The starting design is an antibody Fv that has no well-defined position on its target, a thioesterase domain-containing protein from Acidaminococcaceae. All structures and binding outcomes here are predictions, with no affinity measurements behind them.

Target: MNKTECLQLLKKFEGSTFIEYCGLKLEDADCGWVRASMPVKEEITNPFGFIHGGAIATLIDTTGGIVCWTVGCKVCTLNLSTSFMDNVKVGHTVFAEANVTCKTNHVIFTEVKVFSDTGDILARGNATMYIVGAYDKIPPRW

Starting design: VH: EVQLQESGPSLVKPSQTLSLTCSVTGDSITRLYWSWIRKFPGNKLEYMGYIKFNGKAYYHPSLKSRISITRDTSKNQYYLQLNSVTTEDTATYYCARSVPAYWGQGTSVTVSS VL: DIVLTQSPATLSVTPGDSVSLSCRASQSVDLVLHWYQQKSHESPRLLIKYADERASGIPSRFSGSGSGTDFTLSINSVETEDFGMYFCQQTKDDISTFGGGTKLEIK

The predicted pose of the binder on its target:
């Protein structure tokens, strides 16, 4: 897809109840690339008030899946690997940047970087996505 | 190490346009948020506006009619234009990365005939 | 706009004293309040972010506390290099605002 087509993708994205609960927003996209943000709300923190590792993993999985739309594919997750490097507490905003690294006939490999609103690296993820169809047949809801 | 350096004229005549450049090294202006802040005589700080990593700019409502923040990603620079300046726009102007801000060096601008 | 009121406007102390600087917001900013130090002819330096997180390289004698509308910057055993201006900033709103500053000066 070209940039214009990818931006139309963002306008068509409708988050699930879970994605809306987390506050995840798609910010930008291009072919093989997507950027998202997520505010660190109390609802997605651990008992110490830091962003939950599961919320970071949600951000990685969601952006790692959506980036596959920019290359024309509807996918489901086969594998998600996350390395946690640092953390932030409530009040911060975190960002994810997802890239397609390889596309085969059946799978897409993606990388996701997660960083804080002050630029610190928080996590890195790798996702292996199984191709289940063409993007243009994706339901209006996830 | 991130470095932000302001450049532009130190003297501008009333009714002219103030134009400033922020040169950024050590980070990409396609990351985070990039802002302009000014400090008036008497130590009052004003947050003027910012440009997001995607190129969209947002402005303080009091300045919205005369401010423009733009960028050139190939030069890793972003810019302030403030139209129709008066002596009340005399200040030290800072570029800054993100919130909470990481500040540039600052440049003093006097608006005087 | 959220108004930040800093007090006192000036604080005169002897090196070795411990001090507290106040910042009060006109409405809740939760934890999204930051503290800066600015010495003469220098750029502001971030001291404390998000109410109580010390910025990288900031000495442990600086600490922050508070939430909602009432915030405090504390300096334990003031050193000669600590004299200068101190500002608070809220970034909860899209329109960020600063306090009027507290000048910390030698007695």
């Amino acid at each position: 897809m070209n940039k214009t087509e990818c931006l139309q993708l963002l306008k068509k994205f409708e988050g699930s109840t879970f994605i809306e609960y987390c506050g995840l927003k798609l910010e930008d996209a291009d072919c093989g690339w997507v950027r998202a943000s997520m505010p660190v709300k109390e609802e997605i923190t651990n008992p110490f008030g830091f962003i939950h590792g599961g919320a970071i993993a949600t951000l990685i999985d969601t952006t790692g899946g959506i980036v596959c739309w920019t290359v024309g594919c509807k996918v489901c997750t086969l594998n998600l690997s996350t390395s946690f490097m640092d953390n932030v507490k409530v009040g911060h905003t975190v960002f994810a940047e997802a890239n397609v690294t390889c596309k085969t006939n059946h799978v897409i490999f993606t990388e996701v970087k997660v960083f804080s609103d002050t630029g610190d690296i928080l996590a890195r993820g790798n996702a292996t996505m199984y191709i289940v169809g063409a993007y243009d047949k994706i339901p209006p809801r996830w | 190490e991130v470095q932000l350096q302001e450049s532009g004229p130190s003297l501008v005549k009333p009714s002219q346009t103030l134009s400033l450049t922020c040169s950024v090294t050590g980070d990409s202006i396609t990351r985070l948020y990039w802002s302009w802040i000014r400090k008036f005589p008497g130590n009052k700080l004003e947050y003027m506006g910012y440009i997001k990593f995607n190129g969209k700019a947002y402005y303080h409502p009091s300045l919205k009619s005369r401010i423009s923040i733009t960028r050139d990603t190939s030069k890793n620079q972003y810019y302030l234009q403030l139209n129709s300046v008066t002596t009340e726009d005399t200040a030290t102007y800072y570029c800054a990365r993100s919130v909470p801000a990481y500040w540039g060096q600052g440049t003093s601008v006097t608006v005087s005939s | 706009d959220i108004v930040l009121t800093q007090s006192p406007a000036t604080l005169s102390v002897t090196p070795g004293d411990s001090v507290s600087l106040s910042c009060r917001a006109s409405q809740s900013v939760d934890l999204v309040l930051h503290w800066y130090q600015q010495k003469s002819h220098e750029s502001p330096r971030l001291l404390i972010k998000y109410a109580d997180e010390r910025a990288s390289g900031i000495p442990s004698r600086f600490s922050g506390s508070g939430s909602g509308t009432d915030f405090t910057l504390s300096i334990n055993s003031v050193e000669t290099e600590d004299f200068g201006m101190y500002f608070c900033q809220q970034t909860k709103d899209d329109i960020s605002t600063f306090g009027g500053g507290t000048k910390l000066e030698i007695k």

Numbering runs sequentially along each chain. Binder residues are marked VH or VL, and the best design so far is called the incumbent.

The first mutant has serine in place of VH Asn54 and asparagine in place of VH Val99, and is predicted to weaken binding. It shortens a polar side chain in CDR-H2 and makes a hydrophobic position in CDR-H3 polar. Neither design has a reliable pose, so contacts cannot explain the result.

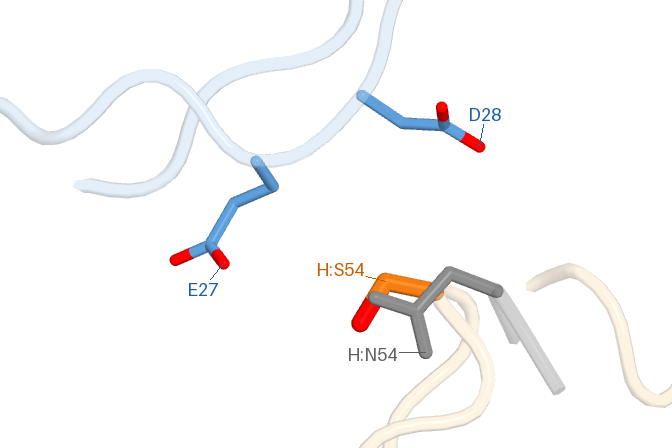
Serine in place of VH Asn54 near target Glu27 and Asp28, with the old side chain gray, the new one orange and target residues blue. Here and below, any dashes link polar atoms that lie close in one sampled model; only those that persist from model to model count as bonds in the text.

With arginine in place of VH Trp34, predicted affinity falls. The pose stays undefined. A tryptophan at this point in CDR-H1 usually faces the domain core, so a charge here may disturb the loop's support.

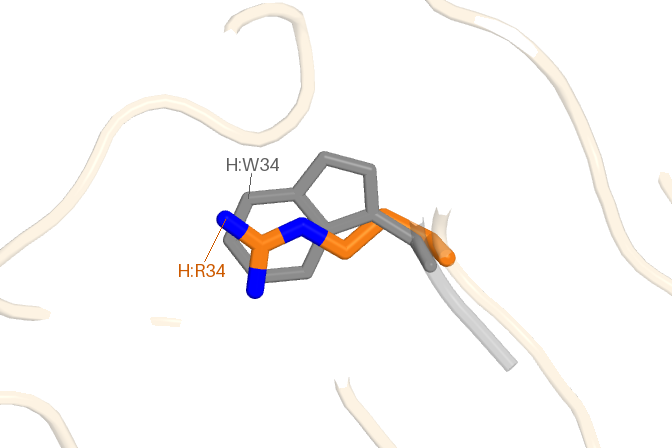
Arginine in place of VH Trp34, with no target residue near enough to draw.

Isoleucine in place of VH Leu32, together with aspartate in place of VH Ser98, is predicted to be deleterious. CDR-H1 gains a beta-branched side chain and CDR-H3 a negative charge, but there are no dependable contacts by which to judge either.

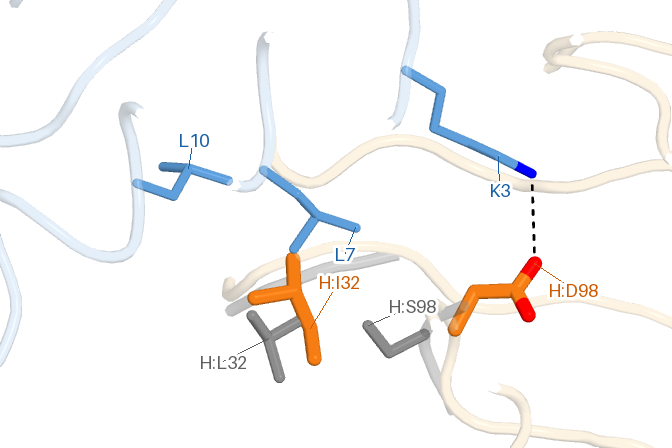
Isoleucine at VH 32 and aspartate at VH 98 with target Lys3, Leu7 and Leu10, the old binder overlaid on the new pose.

Histidine in place of VL Tyr50 is predicted to weaken binding. This CDR-L2 position keeps a ring, though a smaller and more polar one without the hydroxyl. Where the antibody sits remains uncertain.

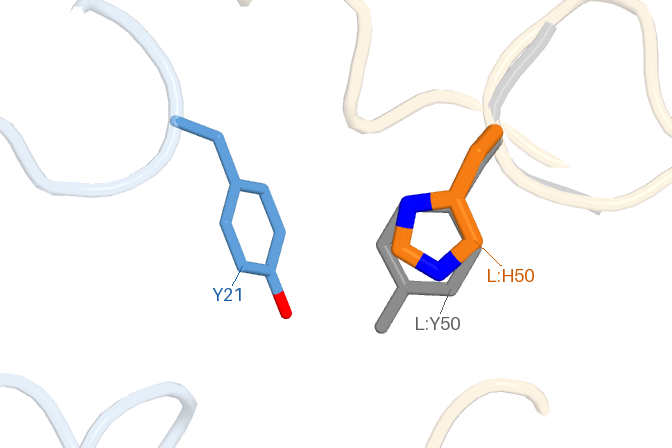
Histidine in place of VL Tyr50 near target Tyr21, the old binder overlaid on the new pose.

The next mutant carries aspartate in place of VH Arg31 and phenylalanine in place of VL Tyr50, and predicted affinity drops. It reverses a CDR-H1 charge and removes the tyrosine hydroxyl. With no settled pose, the two effects cannot be separated.

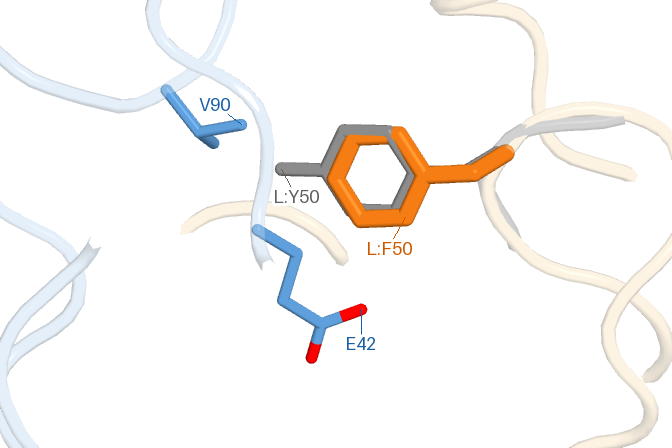
Phenylalanine in place of VL Tyr50 near target Glu42 and Val90, the old binder overlaid on the new pose.

Tryptophan in place of VH Asn54, paired with methionine in place of VH Ser98, is predicted to be deleterious. Both add hydrophobic bulk, which can help when it fills a pocket, but no convincing interface emerges.

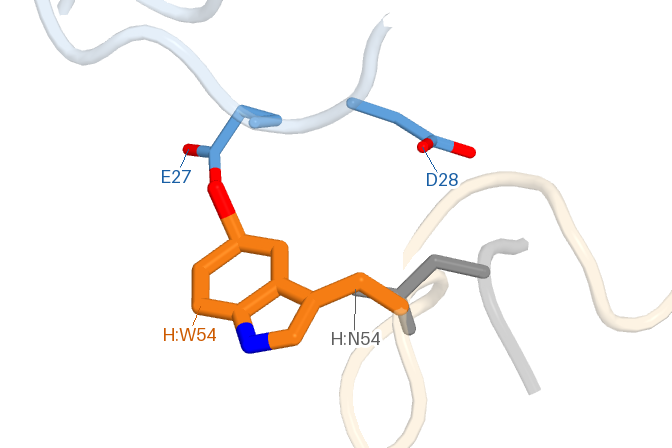
Tryptophan in place of VH Asn54 beside target Glu27 and Asp28.

When aspartate stands in place of VL Glu53, predicted affinity falls. The CDR-L2 charge is retained on a side chain one methylene shorter. Reach may matter, although the unresolved pose leaves that a guess.

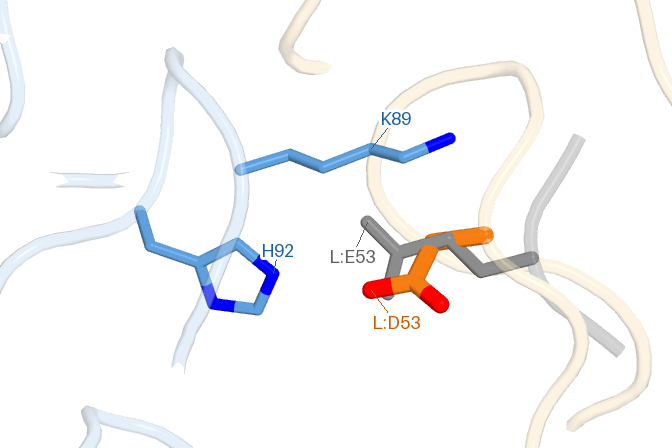
Aspartate in place of VL Glu53 beside target Lys89 and His92.

Methionine in place of VH Leu32 and phenylalanine in place of VH Tyr33 are together predicted to weaken binding. These conservative CDR-H1 changes add flexibility and remove a hydroxyl, and the antibody still finds no clear site.

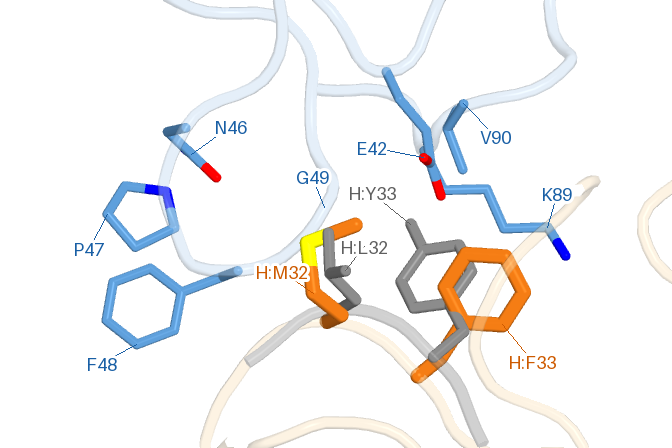
Methionine at VH 32 and phenylalanine at VH 33 near target Glu42, Asn46 to Gly49, Lys89 and Val90, the old binder overlaid on the new pose.

A mutant with isoleucine in place of VH Val99 and lysine in place of VL Glu53 is predicted to be deleterious. It slightly enlarges a CDR-H3 side chain and reverses a CDR-L2 charge, again without trustworthy contacts. The starting design remains the incumbent.

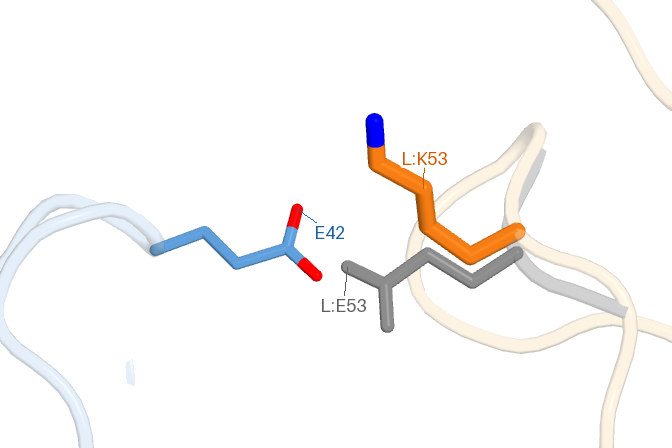
Lysine in place of VL Glu53 near target Glu42, the old binder overlaid on the new pose.

Asparagine in place of VL Leu31 is predicted to strengthen binding, and this mutant becomes the incumbent. The antibody now has a defined pose, in which the new CDR-L1 residue hydrogen bonds to the backbone of target Val90. An exposed loop backbone offers polar groups that an amide can pair with and leucine cannot, which plausibly helps fix the antibody in place.

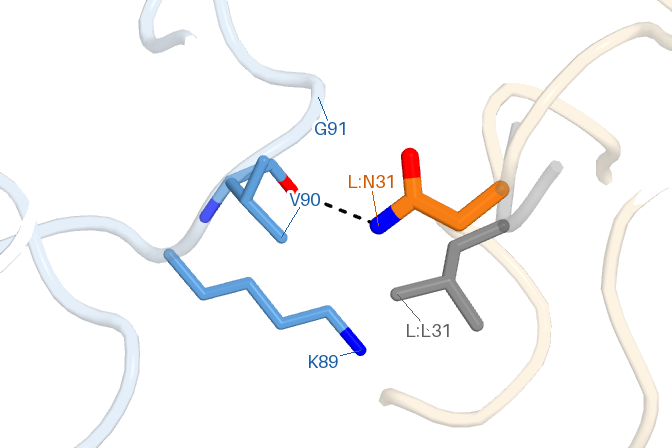
Asparagine in place of VL Leu31 beside target Lys89, Val90 and Gly91.

With asparagine in place of VH Phe53 and aspartate in place of VL Asn31, predicted affinity falls sharply. In the incumbent, VH Phe53 of CDR-H2 lies against target Glu27, Arg35 and Phe95, while VL Asn31 holds the Val90 backbone. The mutant loses its defined pose altogether. Asparagine lacks the ring's broad packing surface, and the aspartate side chain cannot donate a hydrogen bond as the amide can. Either change could be responsible, and both are dropped.

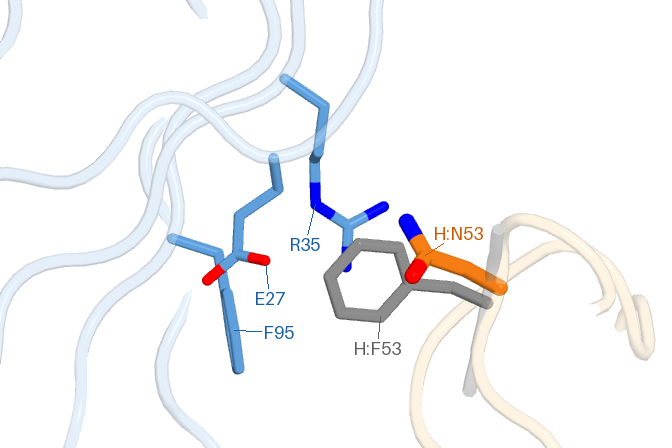
Asparagine in place of VH Phe53 with target Glu27, Arg35 and Phe95, the mutant overlaid on the earlier pose.

Glycine in place of VH Arg31, combined with phenylalanine in place of VH Leu32, is predicted to be strongly deleterious. The incumbent's VH Arg31 hydrogen bonds through its own backbone to target Arg35 and also bonds to the backbone of target Gly119. Next to it, VH Leu32 rests on target Asp117 and Gly119. The mutant can no longer be placed reliably. Glycine may loosen the loop as well as removing the arginine side chain, or the ring may crowd the leucine's space.

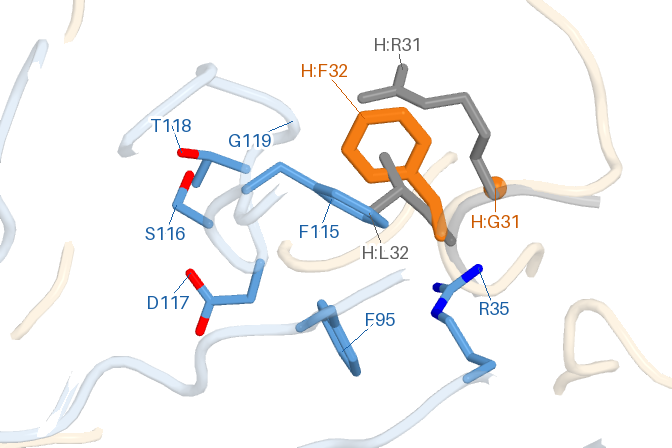
Glycine at VH 31 and phenylalanine at VH 32 with target Arg35, Phe95 and Phe115 to Gly119, the mutant overlaid on the earlier pose.

Alanine in place of VL Asn31 is predicted to weaken binding. The hydrogen bond to target Val90 disappears, and alanine makes no lasting contact of its own. Since both leucine and alanine fare worse than asparagine, the benefit probably comes from the polar amide and not simply from removing leucine's bulk. The incumbent keeps its asparagine.

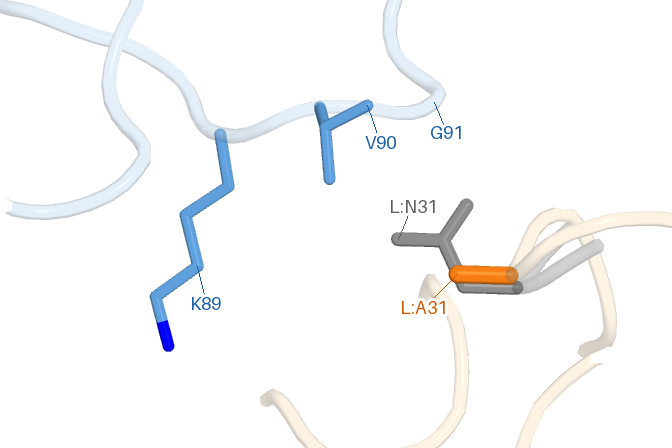
Alanine in place of VL Asn31 beside target Lys89, Val90 and Gly91.

Lysine in place of VL Val32 is predicted to be beneficial, and it joins VL Asn31 in a new incumbent. Both the old and new CDR-L1 side chains only graze target Gly91. Elsewhere, VH Leu32 loses its packing on target Gly119, and VH Asn54 leaves target Asp28. These contacts do not account for the gain.

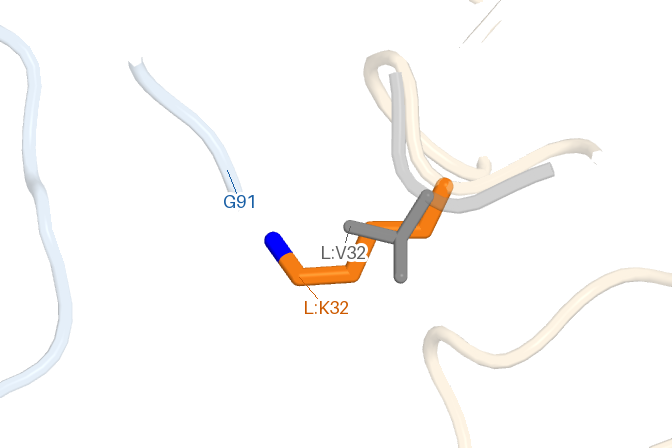
Lysine in place of VL Val32 beside target Gly91.

With aspartate in place of VH Tyr33 and asparagine in place of VH Ser98, predicted affinity rises, and both changes are kept. VH Tyr33 lies against target Phe95, whereas the aspartate has no persistent target contact. VH Asn98 brushes target Asp117, where serine has no stable partner. Around them, VH Leu32 regains target Gly119, VH Phe53 trades target Phe95 for Asp28, and VH Lys52 loses its salt bridge to target Glu27. The loops may settle into a better fit, but neither change can be credited alone.

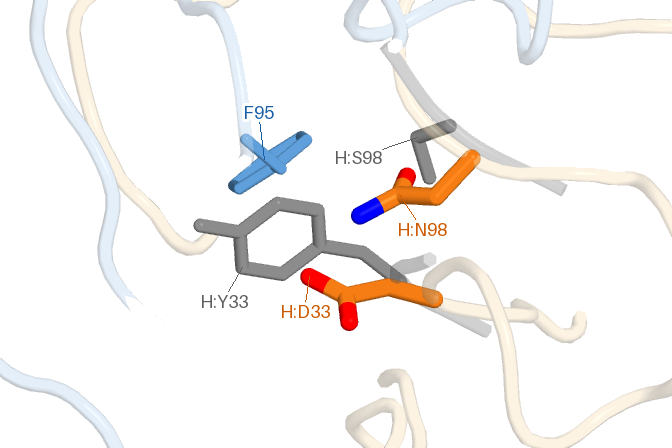
Aspartate at VH 33 and asparagine at VH 98, shown with target Phe95.

This mutant is the best design overall, carrying VL Asn31, VL Lys32, VH Asp33 and VH Asn98. Its predicted binding is far stronger than that of the start, although the modelled interface is only moderately certain.

Final design: VH: EVQLQESGPSLVKPSQTLSLTCSVTGDSITRLDWSWIRKFPGNKLEYMGYIKFNGKAYYHPSLKSRISITRDTSKNQYYLQLNSVTTEDTATYYCARNVPAYWGQGTSVTVSS VL: DIVLTQSPATLSVTPGDSVSLSCRASQSVDNKLHWYQQKSHESPRLLIKYADERASGIPSRFSGSGSGTDFTLSINSVETEDFGMYFCQQTKDDISTFGGGTKLEIK

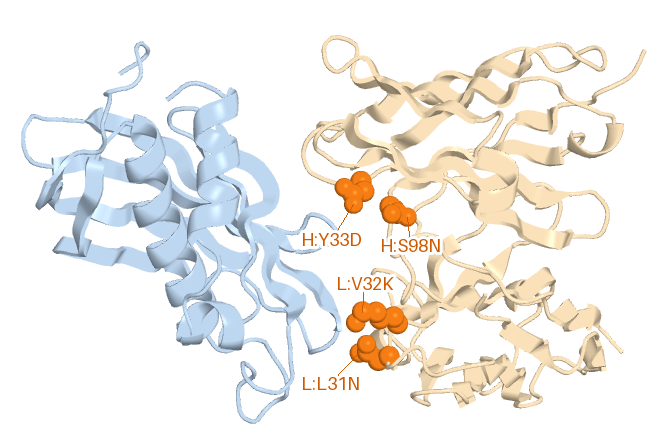
The final complex, with the target pale blue, the binder pale orange and the side chains that differ from the start as orange spheres.

On this target, the predictions favor a binder that spans a patch of strands and adjoining loops, pairing polar groups with exposed backbone. The clearest preference is for an amide at VL 31, facing the backbone of target Val90. Nearby, VL Tyr50 lays its ring on target Gly91 and His92 and hydrogen bonds to Asp117. VL Glu53 reaches along target Lys89 and His92, hydrogen bonding to the histidine. Lysine is preferred to valine at VL 32, for reasons that remain unclear.

In VH, the modelled interface uses long polar side chains at the target's loop: Arg31 bonds to the backbone of target Gly119, and Arg97 to that of target Thr118, against which VH Pro100 also packs. The aliphatic VH Leu32 covers target Phe95, Phe115, Asp117 and Gly119, and the aromatic VH Phe53 covers target Glu27, Asp28 and Arg35. Aspartate at VH 33 and asparagine at VH 98 are favored as a pair.

The predictions argue against nonpolar side chains at VL 31, and against replacing VH Phe53 together with VL Asn31, or VH Arg31 together with VH Leu32, as tried here. Arginine at VH 34, histidine at VL 50 and aspartate at VL 53 are also disfavored, though that evidence is weaker because it comes from designs with no defined pose.